Reading a minibinder interface through its mutants

A phenylalanine at the start of a short helix forms a landmark on the target, an HTH cro/C1-type domain-containing protein. A 64-residue minibinder was modelled with two helices against the surrounding surface. Every structure and binding effect described here came from computation, not measurement.

Target sequence: MIAFRYMLQQCGLSQDEAATFLETTPNQITAWCGTETKVPWHILDILANLYEQIRETANDTADTLTEELLSYGYDDIKNMPDDFTGFSKLPCRGAKLACVGMTVLLASRPLPDNWKNK

Starting binder: SRKENEDRIEYFTFIEAIAKKRKDRLEKKIEKEGKKASKEDKDELELWKALIELVEAYIKELKA

Co-folded model of the target and the binder:
């Protein structure tokens, strides 16, 4: 299934990371990336859940950075609370780095309406 | 436009400052814990450094 390759890329997974994460072999991953193969629905569900975890973590991180900017401003950053966990809860290096990139994209345009008030 | 890019540069400069503060607090935590520091915290530090590098690269592109 050609779309399977793109699904792995959206999750930031190399083929080796995908084999480990999906508890299968690199050969099986290569086969599922093939145009003539079908991927079991439970494999697609596992990837969908991983993608949602990446999105949720990236969105929460981007919101937290923006809220801290709006709440504390540059001069008050020193006093901000230290109660946020971030990227390390994701299962693989590829997924973690995809989440970092997505965090920056989500923090970009459009700018929050009142970001300069502090 | 130039004004829009200047606003984006200023915004991401503040985001970078916030991210650097989170990175610095995590570095101090790991240093204080020494050999007891968790792998999760060390991984998190590396990922915050990667985020800061990406933000710095984006600011540089906006200034070009």
């Amino acid at each position: 299934m050609i779309a399977f390759r793109y699904m792995l890329q959206q999750c930031g997974l190399s083929q080796d990371e995908a084999a480990t994460f999906l508890e299968t072999t690199p050969n099986q991953i290569t086969a599922w990336c093939g145009t003539e193969t079908k991927v079991p629905w439970h494999i697609l569900d596992i990837l969908a859940n991983l993608y949602e975890q990446i999105r949720e973590t990236a969105n929460d991180t981007a919101d937290t950075l923006t809220e801290e900017l709006l709440s504390y401003g540059y001069d008050d950053i020193k006093n901000m609370p230290d109660d946020f966990t971030g990227f390390s809860k994701l299962p693989c290096r590829g997924a973690k780095l995809a989440c970092v990139g997505m965090t920056v994209l989500l923090a970009s345009r459009p700018l929050p309406d009142n970001w300069k008030n502090k | 436009s130039r004004k829009e890019n200047e606003d984006r540069i200023e915004y991401f400069t503040f985001i970078e400052a916030i991210a650097k503060k989170r990175k610095d607090r995590l570095e101090k935590k790991i240093e204080k814990e020494g050999k007891k520091a968790s792998k999760e915290d060390k991984d998190e530090l590396e990922l915050w450094k990667a985020l800061i590098e990406l933000v710095e690269a984006y600011i540089k592109e906006l200034k070009a």

The binder's first helix ran past target L69, Y74 and W115, while its second covered that phenylalanine, F87, and nearby V100. Each mutant was compared with the parent sequence, meaning the best design up to that point, and was discarded unless noted. All swaps were in the binder.

The first mutant combined F14G and A50P. F14 had rested against target L69, Y74 and W115, whereas A50 only grazed target L97 and V100. Under these swaps, predicted affinity went down. G14 scarcely reached the target, and P50 leaned on L97. Losing the ring and putting proline in a helix could each have contributed.

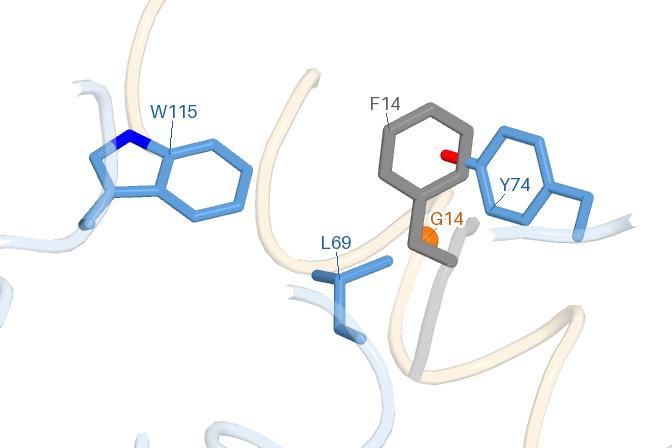
F14G beside target L69, Y74 and W115, with the old side chain gray, the new one orange and target residues blue. Only one of the repeated predictions is pictured each time, with dashes for its possible hydrogen bonds; the discussion ignores those that don't recur across predictions.

Y11M replaced a tyrosine that hydrogen-bonded to target T66 and the A107 backbone and packed against L69, L111 and W115. The swap greatly weakened predicted binding. No reliable bound arrangement emerged. Methionine offers hydrophobic bulk but no hydroxyl, suggesting that this position needed a hydrogen-bond donor.

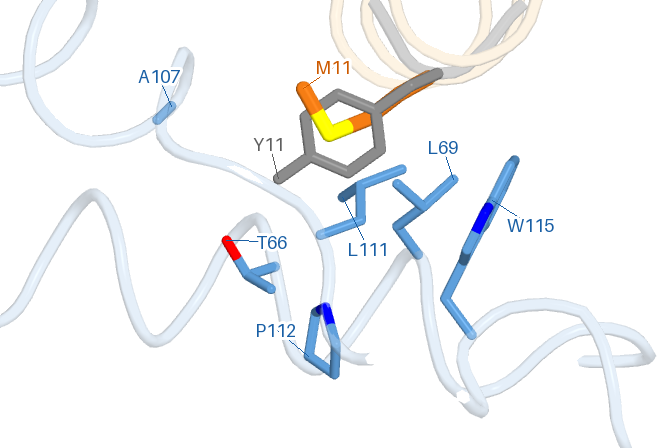
Y11M among target T66, L69, A107, L111 and W115.

E46R reversed the charge of a residue with no lasting target contact. Computed binding deteriorated. The arginine lay close to target R93, so repulsion between positive charges was the likely cause.

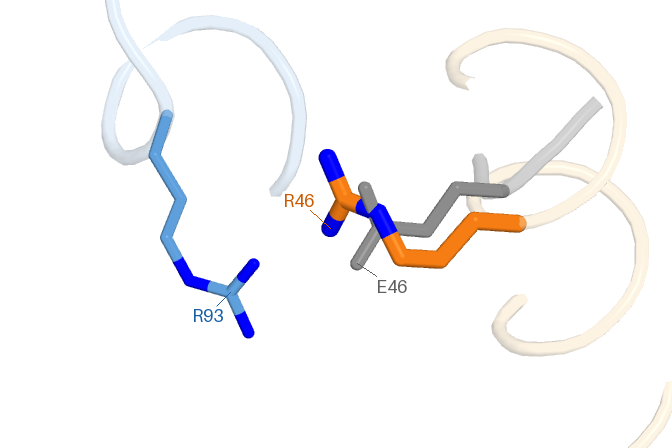
E46R near target R93.

E44L changed a glutamate that hydrogen-bonded to the backbone of target G86, F87 and S88, and to the S88 side chain. With leucine introduced, predicted affinity fell sharply, and the binder could not be placed with confidence. A carboxylate can cap the exposed backbone NH groups where a helix begins, a role that leucine presumably left unfilled.

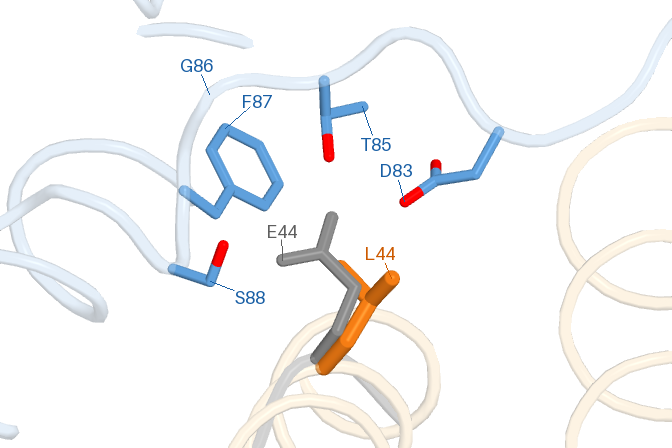
E44L beside target G86, F87 and S88.

Y11Q came together with E53K. Y11 had its hydrogen bonds to target T66 and A107, while E53 had no steady partner. Under the pair, modelled affinity went up, and this mutant became the parent sequence. Q11 kept the A107 backbone bond and the packing against L111 and W115, while K53 stayed clear of the target. The amide apparently sufficed as a donor, although the gain could not be assigned to either swap alone.

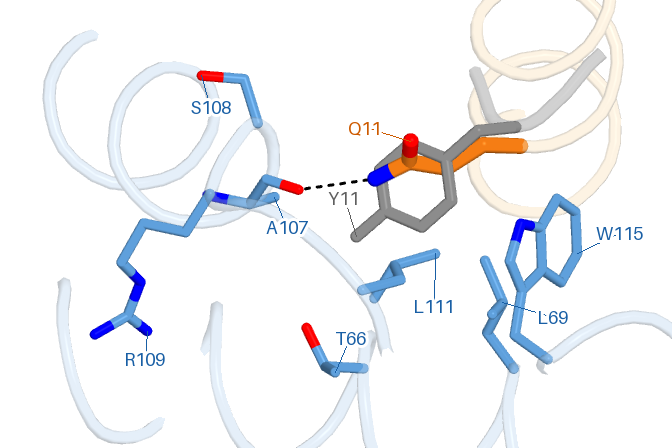
Y11Q near target T66, A107, L111 and W115.

L47I rearranged a side chain lying against target F87, K96, L97 and V100. It weakened predicted binding severely. I47 retained only F87 and K96, and binder E44 lost its bond to the S88 side chain. Isoleucine branches close to the backbone, which may have crowded this spot and disturbed the neighboring glutamate.

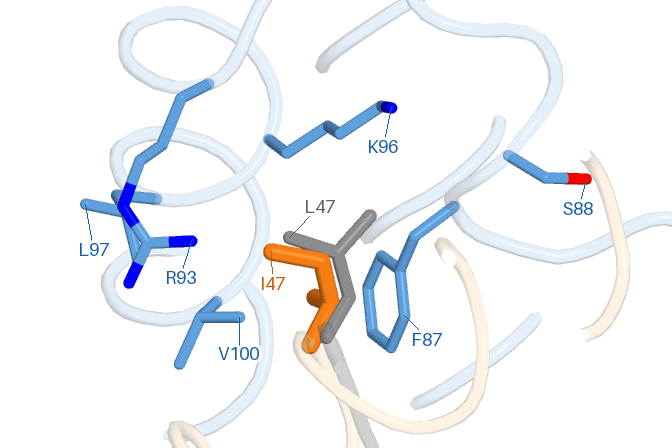
L47I among target F87, K96, L97 and V100.

K21R and R22N were made together. K21 had lain along target I77, K78 and M80, hydrogen-bonding to the M80 backbone, and R22 had formed a salt bridge with target E68. Expected binding deteriorated greatly, leaving no dependable model of the complex. Asparagine cannot maintain that salt bridge, but the bulkier arginine at 21 might also have been responsible.

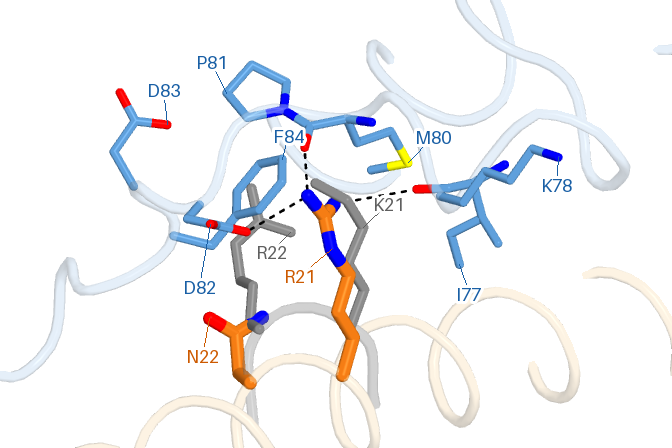
K21R and R22N near target I77, K78, M80 and D82.

K21F then changed the same lysine, with its packing and its bond to target M80, on its own. With phenylalanine introduced, predicted affinity held roughly steady, and the parent sequence was kept. F21 still covered target I77, K78 and M80 without the hydrogen bond, suggesting that nonpolar contact could serve here.

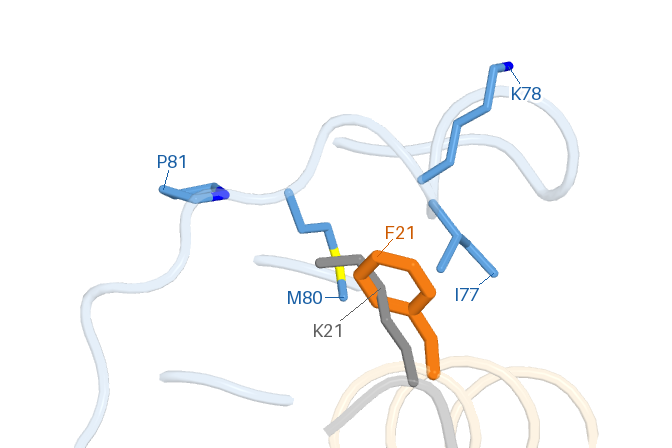
K21F against target I77, K78 and M80.

E44K put a positive charge in place of the glutamate bonded to target G86, F87 and S88. Under this swap, computed affinity went down. K44 merely brushed target F84. Lysine donates hydrogen bonds, so it was probably a poor partner for backbone groups needing an acceptor.

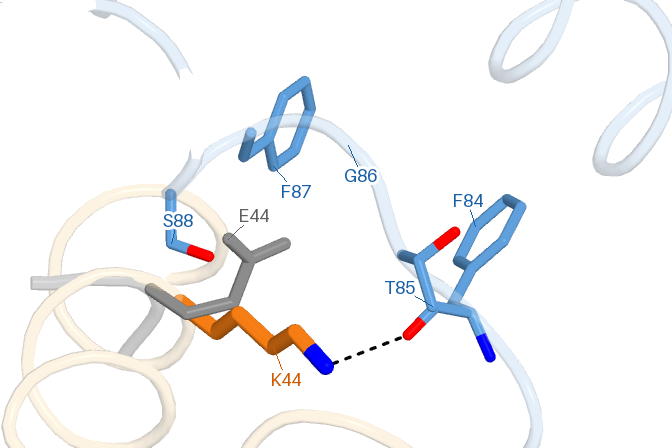
E44K near target F84, G86, F87 and S88.

E40T altered a residue whose backbone hydrogen-bonded to target S88. It had essentially no effect on predicted binding and was not retained. T40 made only glancing contact with S88, so that bond seemed to contribute little.

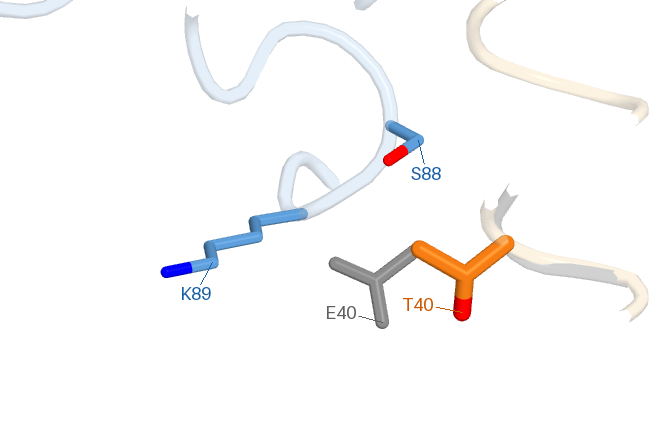
E40T beside target S88 and K89.

Q11M replaced the glutamine that bonded to the target A107 backbone and touched L111 and W115. Modelled binding deteriorated drastically, with no trustworthy placement of the binder. Methionine had now fared badly in place of both tyrosine and glutamine, strengthening the case for a donor.

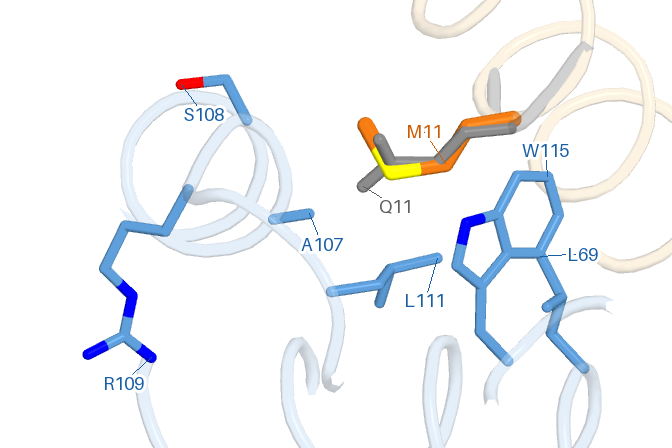
Q11M near target A107, L111 and W115.

Q11D was paired with T13I, changing the same partner of target A107 along with a threonine that just reached target Y74. With both introduced, predicted affinity fell steeply, and again no credible complex formed. Aspartate is shorter than glutamine and cannot ordinarily donate to a backbone carbonyl. That fitted the pattern, though a role for T13I could not be excluded.

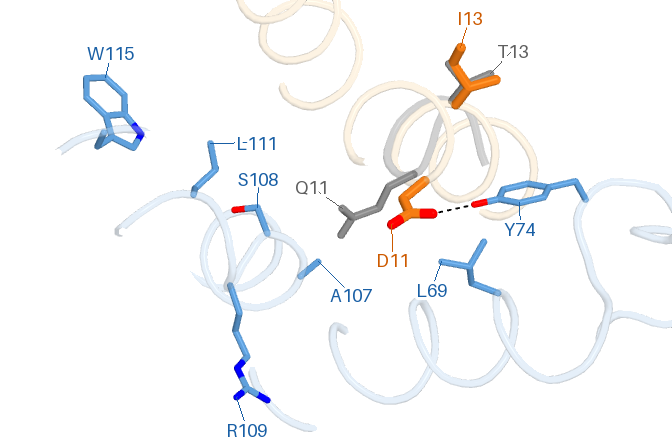
Q11D and T13I near target Y74, A107, L111 and W115.

L47G removed the side chain that sat against target F87, K96, L97 and V100. Under this swap, predicted affinity went up, and the mutant became the parent sequence. G47 hardly touched F87 and V100, but binder R8 and D43 gained packing against target S108 and S88, respectively, and binder K21 formed a salt bridge with target D82. The local contacts did not explain the gain. Given the isoleucine result, one possibility was that relief of crowding let the binder settle differently.

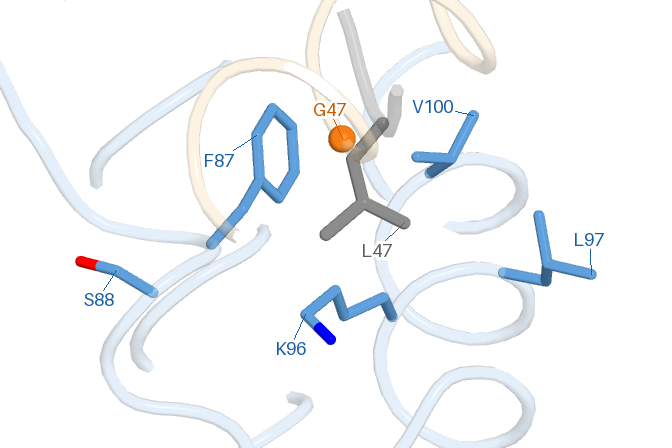
L47G among target F87, K96, L97 and V100.

D43K and E44R made adjacent acidic residues basic. D43 had touched target S88 and formed a salt bridge with K96, while E44 held the G86 to S88 backbone. The pair greatly weakened computed binding. K43 still touched S88 but lost the bridge, and R44 only skimmed the target, without hydrogen bonds. Both losses plausibly mattered, and lysine at 43 may also have been repelled by K96.

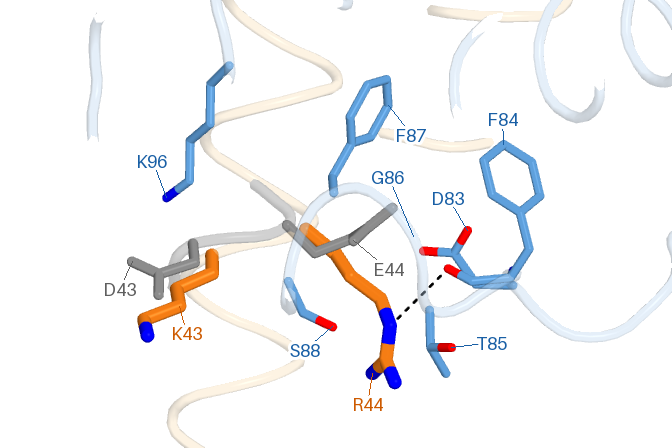
D43K and E44R near target G86, F87, S88 and K96.

F14L exchanged a ring that by now contacted target L69, G73, Y74 and I77. Predicted binding deteriorated. L14 touched L69, Y74 and W115, while binder K21 lost its bonds to target M80 and D82. A broad aromatic face probably seated the first helix better than a smaller side chain could.

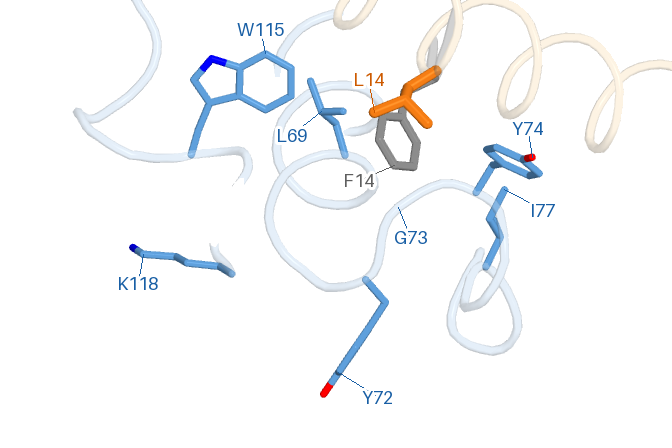
F14L among target L69, G73, Y74, I77 and W115.

I18M and L51P changed a hydrophobic residue in each helix. I18 had nestled among target L65, E68, I77 and M80, and L51 against target V100 and T103. With these introduced, expected affinity fell a long way, and the binding geometry became uncertain. Proline could have distorted the second helix, but the effect of methionine was not separated from it.

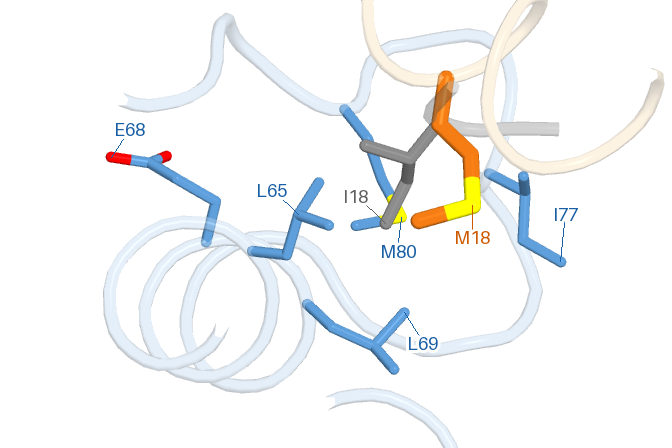
I18M among target L65, E68, I77 and M80.

A50P was then made alone, at an alanine now resting on target V100. Under this swap, predicted affinity went down. P50 contacted target L97 instead, and distant binder K21 lost its bonds to target M80 and D82. Proline lacks the backbone NH that a helix uses, so a kink may have shifted the binder. It could likewise have contributed to the first mutant's decline.

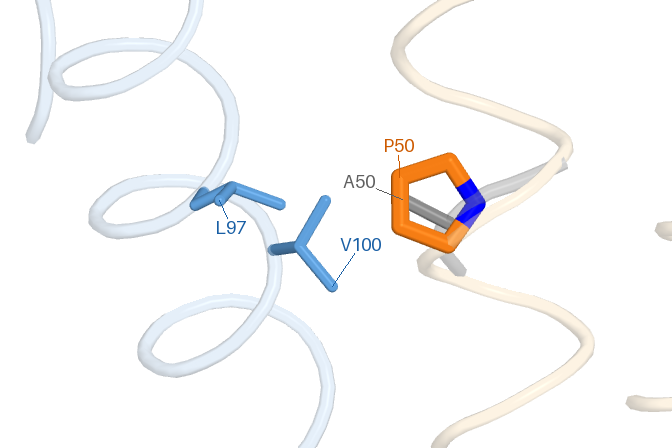
A50P beside target L97 and V100.

F12L trimmed a ring lying on target V104, A107 and S108. It improved predicted binding and was carried forward. L12 only grazed S108, but binder Q11 gained packing against S108 and a hydrogen bond to the target R109 backbone, and binder I15 regained target L69. The smaller side chain may have let its neighbors approach more closely.

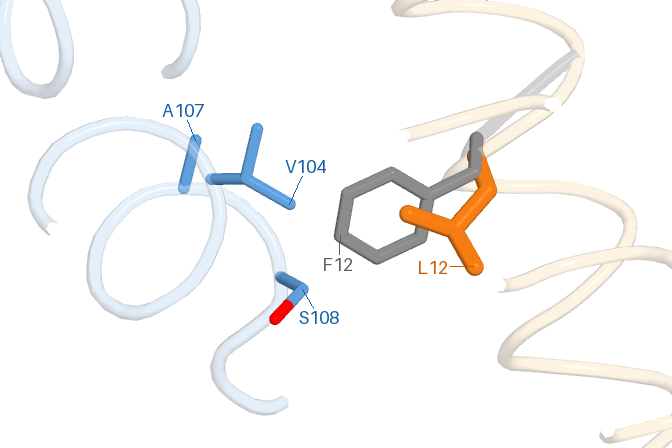
F12L beside target V104, A107 and S108.

That mutant was the best design overall, carrying Y11Q, F12L, L47G and E53K. It was predicted to bind far better than the starting binder, with a confidently modelled interface.

Final binder: SRKENEDRIEQLTFIEAIAKKRKDRLEKKIEKEGKKASKEDKDELEGWKALIKLVEAYIKELKA

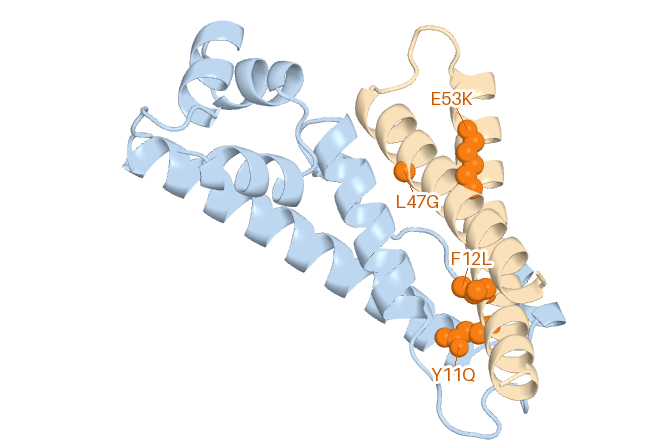
The final complex, with the target pale blue, the binder pale orange and side chains that differ from the start as orange spheres.

For this target, the predictions favored polar anchors on both binder helices. One was a neutral hydrogen-bond donor at 11, such as glutamine, facing the target A107 and R109 backbone. The other was glutamate at 44, accepting bonds from target G86 to S88. Between them, an aromatic residue at 14 suited target L69 and Y74. Binder I15, I18, W48, L51 and L54 supplied further hydrophobic packing, and binder R22 and D43 paired with target E68 and K96, although none of these was tested alone.

The predictions also favored less bulk at binder positions 12 and 47, with leucine and glycine respectively, and tolerated phenylalanine at 21 and threonine at 40. They argued against methionine at 11, leucine or a positive charge at 44, arginine at 46 near target R93, isoleucine at 47, and proline within the second helix.